# Nanobody mutations against a DUF3006 domain protein

The target is a DUF3006 domain-containing protein from Bacillota.

Target sequence: MRYIVDRQENGQFLLLGENGDRLLLSPDQINGRAHEGAVVDRSEDGVFTVNLEAEHTLRQEAKDTLQRLFQRSKDS

Starting nanobody, numbered sequentially: QVQLVESGGGLVRTGGSLRLSCAASGSSVSDEPRKWYRQAPGLQREWIATISRRGIVFYASSVEGRFTGSRENEETVYLYLNNLEPEDTAVYYCEVFSMSEEVSYWGQGTQVTVSS

Modelled complex:
């Protein structure tokens, strides 16, 4: 199960799940260092782990989309 | 005081489209994530979409590909309903979660009716 970290406030993270779940977790409930915009995967055993590769992939996809838009504008 | 107002519902024929809106007013939670639910008569409320603070949208499989969520600004999100079917007939609700209070606020809902 995949979540995104929407925000951090008052020592808690708000996680939004791809299944519509919403969770409030403290930093000690997440393996790895979470931050706003991070991807967090929940295992079948209920362990939450930061997935830096998934976050990087999402950021790269957003960057590539912007580059395509800029390139199309220049070519027109 | 948090208030949510849904609007944009109505009567539409099969295959039609509607745009629902959810506006938060008088609220420190205006830029919080929004969730859309719907409830048909005699059925349980069904989650259909989540729109994150940053504009990322998750969809329930029942509406993916037909519905599109977007965040227009801090106060307002939209849900575009396309290719509507009679089975989409329901009251559509918007929900916001206050992180500081750990409670949800709900709008009163907007009726969507899809005729054959």
């Amino acid at each position: 199960m995949r979540y995104i970290v929407d925000r951090q406030e008052n020592g808690q993270f708000l996680l939004l799940g791809e299944n519509g779940d919403r969770l409030l977790l403290s930093p000690d409930q997440i393996n790895g260092r979470a931050h706003e915009g991070a991807v967090v995967d929940r295992s079948e055993d209920g362990v939450f782990t930061v997935n830096l590769e998934a976050e990087h992939t999402l950021r790269q996809e957003a960057k590539d989309t912007l580059q395509r838009l800029f390139q199309r504008s220049k070519d027109s | 005081q948090v208030q949510l107002v849904e609007s944009g519902g109505g009567l539409v024929r099969t295959g039609g489209s509607l745009r629902l809106s959810c506006a938060a007013s008088g609220s420190s939670v205006s830029d919080e994530p929004r969730k859309w639910y719907r409830q048909a008569p005699g059925l349980q409320r069904e989650w259909i979409a989540t729109i994150s603070r940053r504009g990322i949208v998750f969809y329930a499989s029942s509406v993916e590909g037909r519905f599109t969520g977007s965040r227009e600004n801090e106060e307002t999100v939209y849900l575009y309903l396309n290719n509507l079917e009679p089975e989409d007939t329901a009251v559509y609700y918007c929900e916001v979660f206050s992180m500081s209070e750990e409670v949800s606020y709900w709008g009163q809902g907007t009726q969507v009716t899809v005729s054959s």

All structures and outcomes here are computed predictions, with no binding measured.

## Trial 1

Is the binder predicted to improve with Ser104→Asp in CDR3?

Result: It appears not; predicted binding worsens. A hydrogen bond to target Arg22 becomes a salt bridge, but binder Glu32 and Phe97 lose their packing on target Arg7 and Leu14, respectively, which may outweigh the new charge pair.

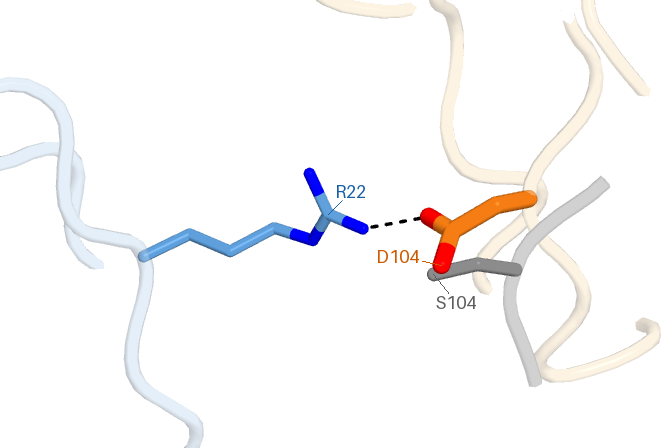
Ser104→Asp beside target Arg22, with the old side chain gray, the new one orange and target residues blue. Only one of the repeated predictions is pictured each time, with dashes for its possible hydrogen bonds; the description keeps to bonds found in a majority of the models.

## Trial 2

What is the expected binding outcome of Phe97→Tyr in CDR3?

Result: Probably diminished binding. Phenylalanine lies against target Leu14, Arg22 and Leu24, whereas tyrosine keeps only Arg22. Binder Met99 also loses target Gln12 and Leu24. In this setting, the added hydroxyl may unsettle the loop's nonpolar packing.

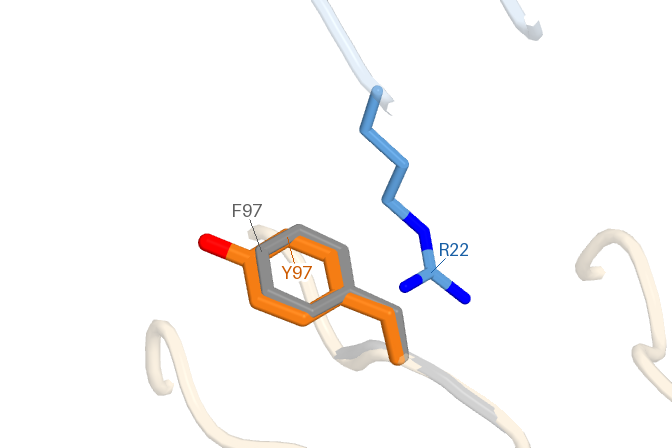
Phe97→Tyr with target Arg22.

## Trial 3

Do the CDR2 mutations Thr50→Tyr, Ser52→Thr, Arg54→Ile and Ile56→Leu together raise, lower or preserve predicted binding?

Result: They lower it sharply. Tyr50 retains contact with target Leu16, Thr52 settles against target Ile4, and Leu56 reaches beyond Ile4 to target Leu58 and Arg59. However, Ile54 gives up the salt bridge to target Glu36, the pose shifts, and binder Lys35 loses its hydrogen bond to target Gly20. No single mutation can be blamed.

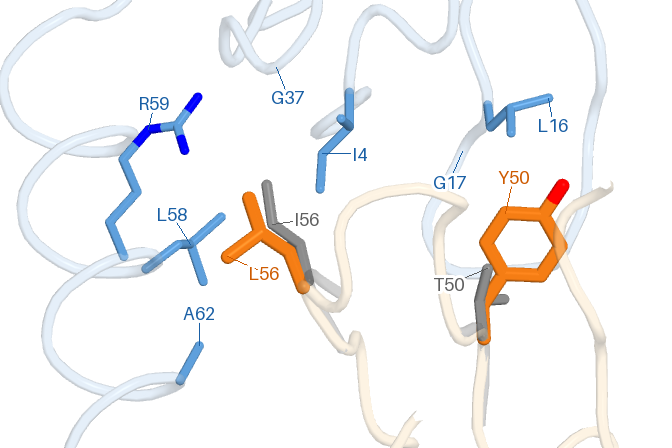
Ile56→Leu and Thr50→Tyr near target Ile4, Leu16, Leu58 and Arg59.

## Trial 4

Would Thr50→Ser and Arg53→Leu in CDR2, with Glu95→Leu and Phe97→Tyr in CDR3, be expected to help or hurt the interaction?

Result: Hurt, in the model. The nanobody docks differently, with Ser50, Leu95 and Tyr97 meeting the target between Ser26 and Asn31. The leucines cannot replace the salt bridges from Arg53 to target Asp6 and Glu36, or from Glu95 to target Arg22. These may help fix the original orientation.

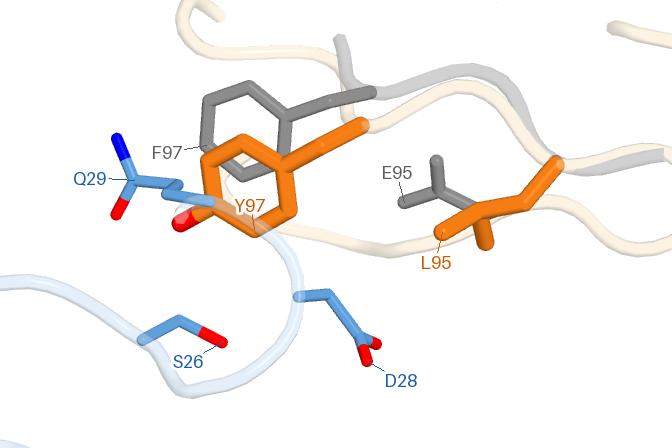
Phe97→Tyr and Glu95→Leu with target Ser26, Asp28 and Gln29.

## Trial 5

How is predicted binding affected by Lys35→Trp, Thr50→Leu, Phe97→Gln and Met99→Gln, spread across all three CDRs?

Result: Negatively. The pose shifts, with Trp35 and Leu50 against target Leu16 and Gln97 hydrogen-bonded to target Arg22. Met99 covers a broad patch including target Phe13, Leu14 and Leu24, but Gln99 only grazes target Arg7 and Glu9. Losing nonpolar cover from CDR3 is a plausible, though not isolated, cause.

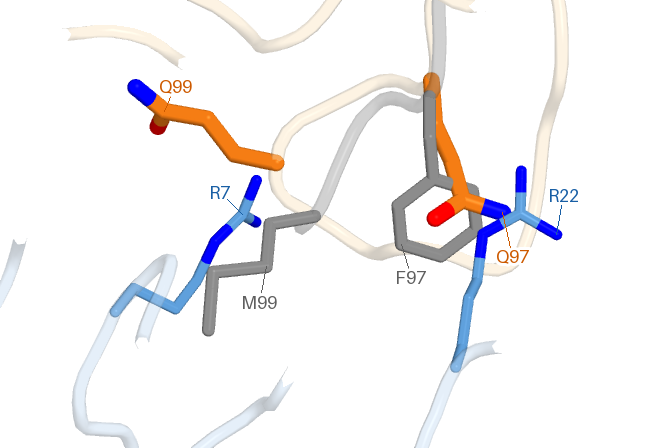
Met99→Gln and Phe97→Gln with target Arg7 and Arg22.

## Trial 6

Would the CDR1 variant Pro33→Lys be preferred over the parent sequence for engaging the target?

Result: No, the parent is predicted to bind far better. Proline rests on target Asp6, Leu14 and Leu16, while the variant cannot be placed reliably. A long, charged side chain may not fit against these leucines.

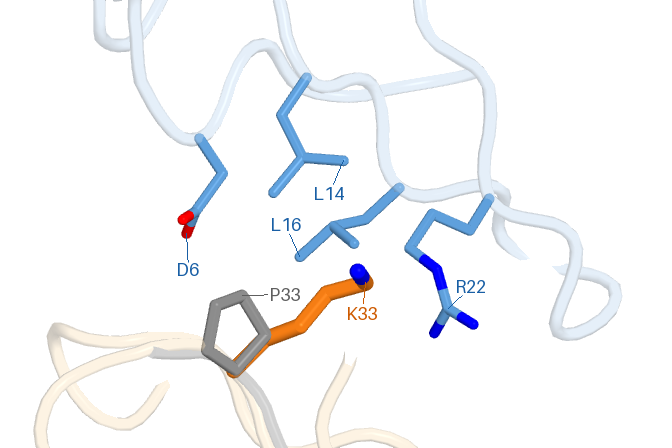
Pro33→Lys overlaid on the parent pose, near target Asp6, Leu14, Leu16 and Arg22.

## Trial 7

Is the binder predicted to improve with Pro33→Val, Thr50→His, Phe58→Tyr and Met99→Asp, which span the three CDRs?

Result: It appears not; predicted binding worsens greatly, and no dependable pose emerges. All four original residues touch target Leu14 or Leu16. Added polarity, especially a charge at binder position 99, may suit that surface poorly, but the effects cannot be separated.

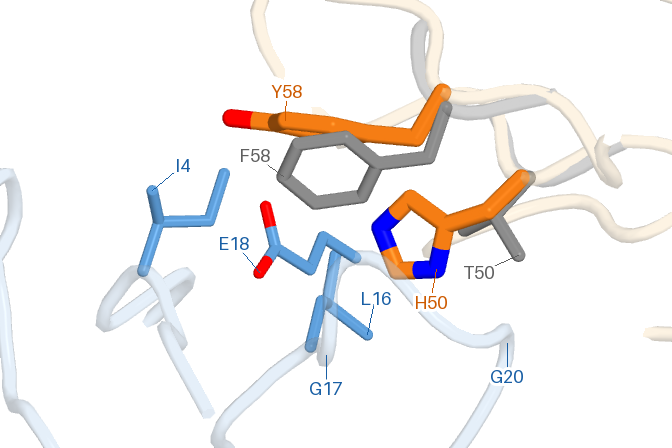
Phe58→Tyr and Thr50→His overlaid on the parent pose, near target Ile4, Leu16 and Glu18.

## Trial 8

What is the expected binding outcome of Phe58→Met in CDR2?

Result: Probably diminished binding. Methionine meets the same target residues, Ile4, Leu16, Gly17 and Glu18, though binder Arg53 loses a hydrogen bond to the target Asp6 backbone. A flat, rigid ring may support this site better than a flexible chain.

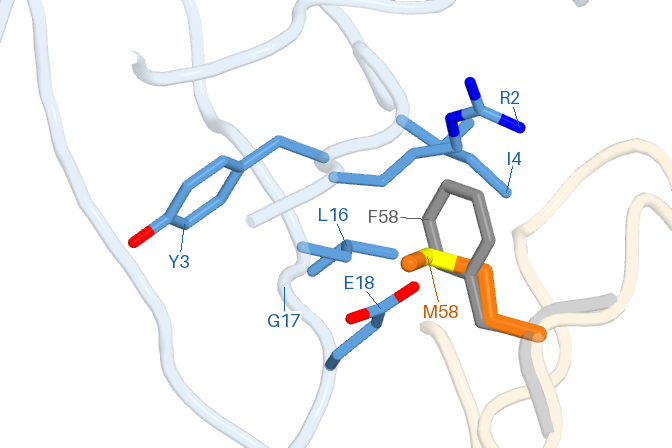
Phe58→Met with target Ile4, Leu16, Gly17 and Glu18.

## Trial 9

Does Phe97→Met in CDR3 raise, lower or preserve predicted binding?

Result: It lowers it greatly, leaving the docking uncertain. Methionine is also nonpolar, so the ring's shape probably matters for covering target Leu14, Arg22 and Leu24.

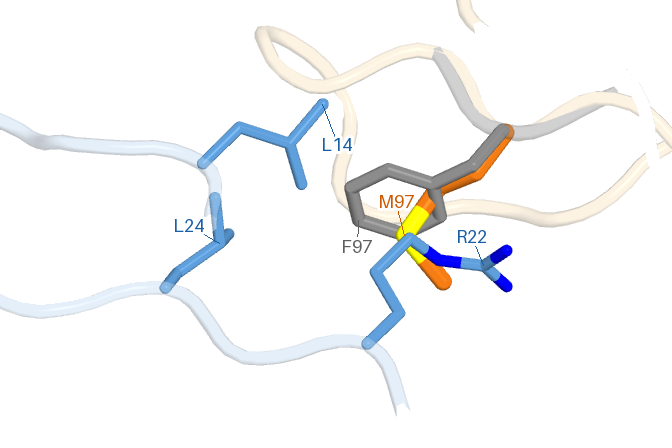
Phe97→Met overlaid on the parent pose, near target Leu14, Arg22 and Leu24.

## Trial 10

Would Lys35→Leu in CDR1 be expected to help or hurt the interaction?

Result: Hurt, by prediction. Leucine removes a positive charge near target Arg22, but merely rests against target Gly20, whose backbone lysine hydrogen-bonds. That bond may be worth more than the relief from repulsion.

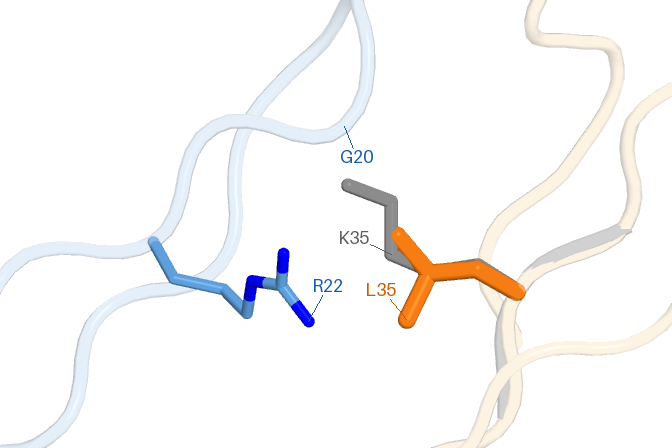
Lys35→Leu with target Gly20 and Arg22.

## Trial 11

How is predicted binding affected by Glu32→Arg and Pro33→Phe in CDR1, with Glu95→Leu and Phe97→Leu in CDR3?

Result: Very negatively, with no trustworthy pose. The set removes the acidic partners of target Arg7 and Arg22, adds bulk near target Leu14 and Leu16, and discards the ring at binder position 97. Any of these could contribute.

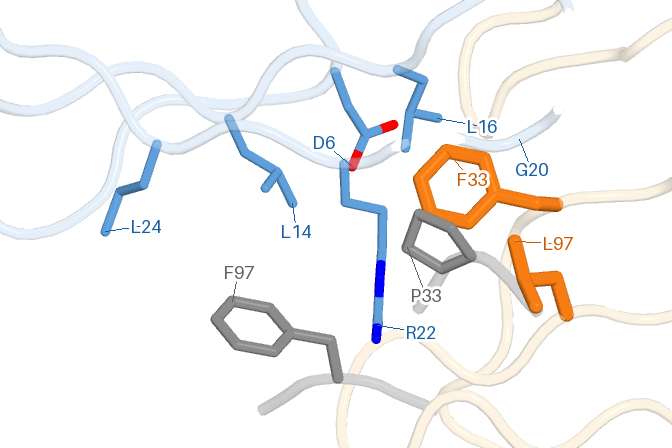
Pro33→Phe and Phe97→Leu with target Leu14, Leu16, Arg22 and Leu24.

## Trial 12

Would the CDR3 variant Glu95→Asp be preferred over the parent sequence?

Result: No, the parent is predicted to bind better. Both acids form a salt bridge with target Arg22, so the contacts do not explain the difference. The shorter side chain may reach less comfortably.

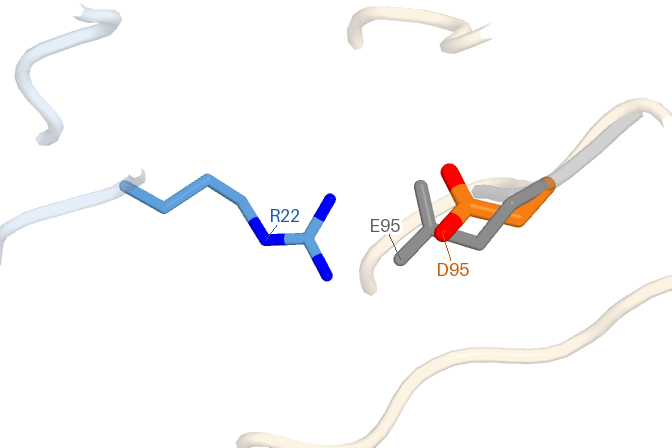
Glu95→Asp with target Arg22.

## Trial 13

Is the binder predicted to improve with Phe58→Arg in CDR2?

Result: It appears not; predicted binding falls steeply and the placement becomes unreliable. Arginine would bring charge onto target Ile4 and Leu16, close to target Arg2, probably a poor exchange for a nonpolar ring.

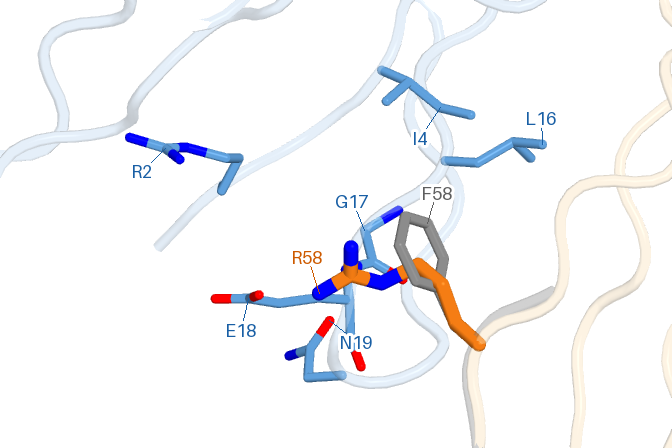
Phe58→Arg overlaid on the parent pose, near target Arg2, Ile4, Leu16 and Glu18.

## Trial 14

What is the expected binding outcome of Pro33→Ser in CDR1?

Result: Probably improved binding, and this variant becomes the parent sequence. Serine only brushes target Asp6, Leu16 and Arg22, in place of proline's closer packing, and binder Ser104 loses its hydrogen bond to Arg22. These contacts do not explain the gain, though a small residue without proline's backbone constraint may let the loop settle.

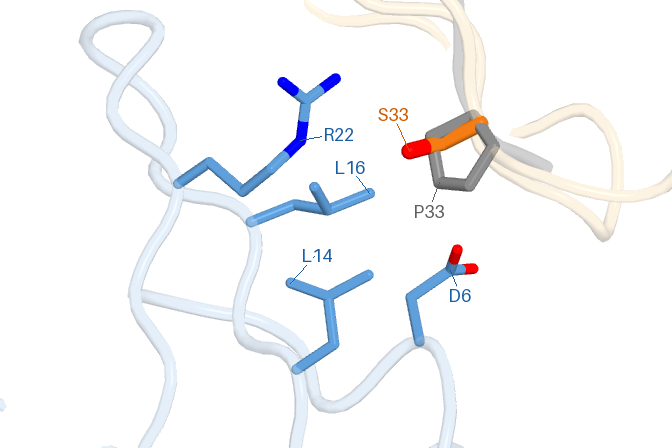
Pro33→Ser with target Asp6, Leu14, Leu16 and Arg22.

## Trial 15

Do Ser33→Pro in CDR1, Arg54→Gln in CDR2, and Phe97→Trp and Ser104→Asp in CDR3 together raise, lower or preserve predicted binding?

Result: They lower it substantially. Pro33 rests on target Leu16, and Gln54 swaps the salt bridge to target Glu36 for a hydrogen bond to the target Asp6 backbone. Trp97 keeps target Arg22 but loses Leu14 and Leu24, while Asp104 finds no stable partner. Restoring proline undoes the previous gain and probably accounts for part of the decline.

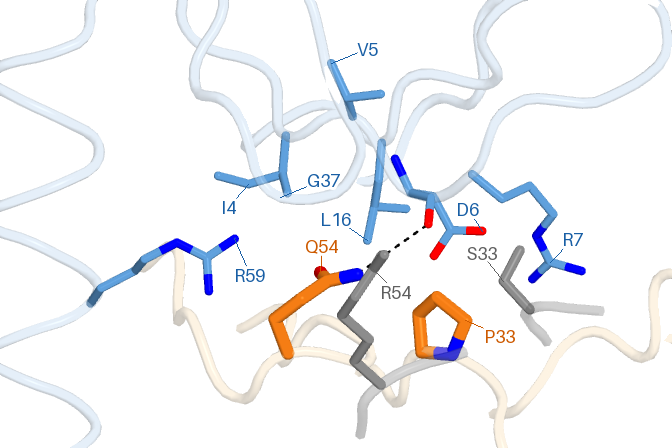
Arg54→Gln and Ser33→Pro with target Asp6, Leu16 and Gly37.

## Trial 16

Would Arg34→Trp in CDR1 be expected to help or hurt the interaction?

Result: Hurt, according to the model. Neither side chain touches the target consistently. Binder Glu32 loses its packing on target Arg7, hinting at an indirect effect on the loop.

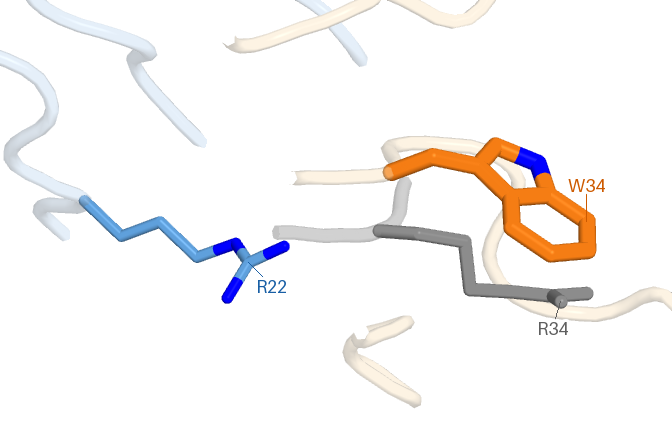
Arg34→Trp, shown with target Arg22.

## Trial 17

How is predicted binding affected by Phe58→Leu in CDR2?

Result: Negatively. Leucine keeps target Ile4 and Gly17 but trades Leu16 and Glu18 for Arg2 and Tyr3. Binder Asp31 also loses its salt bridge to target Arg7. As with methionine, nonpolar character alone seems insufficient here.

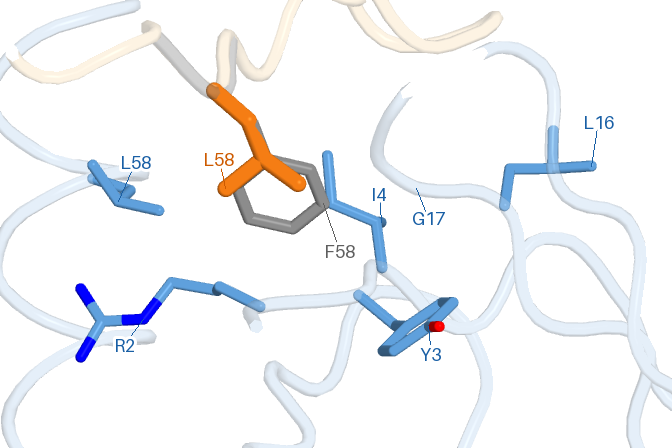
Phe58→Leu with target Arg2, Tyr3, Ile4, Leu16 and Gly17.

## Trial 18

Would the CDR2 variant Arg54→Phe be preferred over the parent sequence?

Result: Yes, it is predicted to bind better and becomes the new parent. The salt bridge to target Glu36 disappears, but the ring lies against target Ile4, Asp6, Glu36 and Gly37. This broader packing may be worth more than the charge pair.

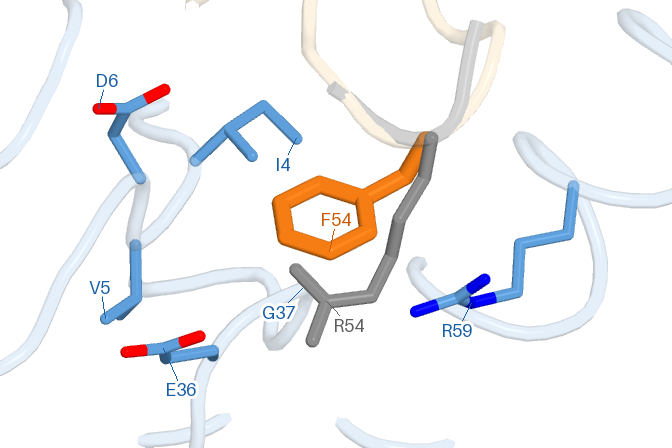
Arg54→Phe with target Ile4, Asp6, Glu36 and Gly37.

## Trial 19

Is the binder predicted to improve with Glu32→Gly in CDR1, Ser52→Gly in CDR2, and Phe97→Tyr and Ser104→Asp in CDR3?

Result: It appears so, and all four are kept. Gly32 gives up a salt bridge to target Arg7 but removes a like charge near target Asp6. Gly52, like serine, just skims target Ile4. Tyr97 retains target Leu14 and Arg22, and Asp104 forms a salt bridge with Arg22. The backbones of binder Ser33 and Ser100 gain hydrogen bonds to target Asp6 and Glu9, respectively, while binder Phe54 leaves Ile4 and Asp6.

Tyr97 and Asp104 each fared worse alone in the starting sequence, so their value may depend on context, or the glycines may offset their cost.

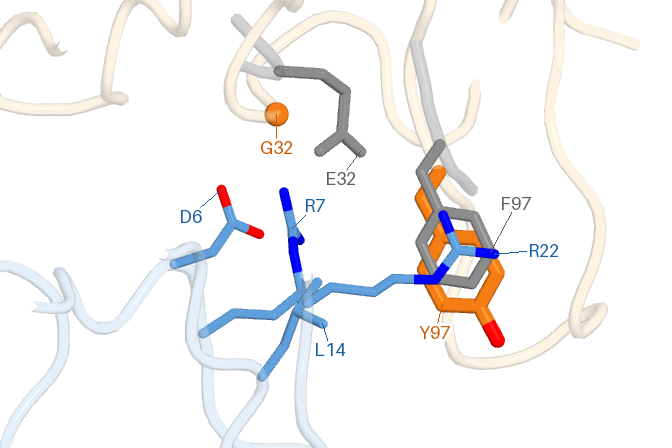
Phe97→Tyr and Glu32→Gly with target Asp6, Arg7, Leu14 and Arg22.

## The final design

The best design carries Glu32→Gly, Pro33→Ser, Ser52→Gly, Arg54→Phe, Phe97→Tyr and Ser104→Asp. It has a confidently modelled interface and is predicted to bind far better than the starting nanobody.

Final sequence: QVQLVESGGGLVRTGGSLRLSCAASGSSVSDGSRKWYRQAPGLQREWIATIGRFGIVFYASSVEGRFTGSRENEETVYLYLNNLEPEDTAVYYCEVYSMSEEVDYWGQGTQVTVSS

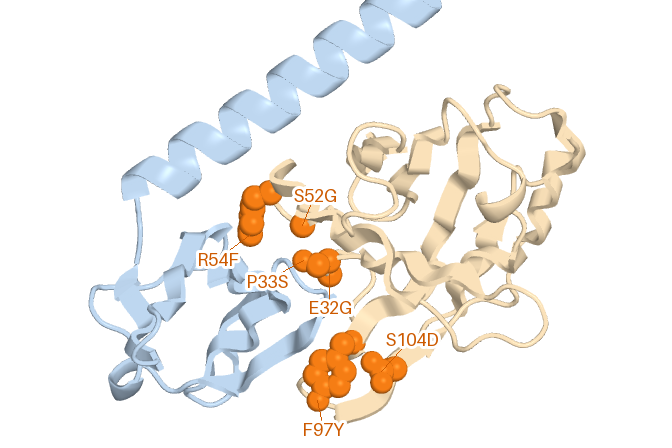
The final complex, with the target pale blue, the binder pale orange and side chains that differ from the start as orange spheres.

## What the target wants from a binder

The predictions favor nonpolar cover over the target's strands. Binder Phe58 lies on target Ile4, an aromatic ring at binder position 97 meets target Leu14 and Arg22, and binder Met99 spans the patch around target Leu14 and Leu24. Binder Phe54 adds a ring against target Glu36, Gly37 and Arg59. Framework residues Trp47, Thr68, Ser70 and Tyr80 also touch the target, though none is tested.

Around this core, the favored design pairs binder Asp31 with target Arg7, binder Arg53 with target Glu36, and binder Glu95 and Asp104 with target Arg22. Binder Lys35 hydrogen-bonds to the target Gly20 backbone, and a small serine at binder position 33 hydrogen-bonds to target Asp6.

In the binder, the predictions disfavor lysine at position 33, leucine at 35, a shorter acid at 95, and replacing the rings at 58 or 97 with non-aromatic side chains. Sets that make position 99 polar also fare worse, and an added salt bridge does not by itself ensure better predicted binding.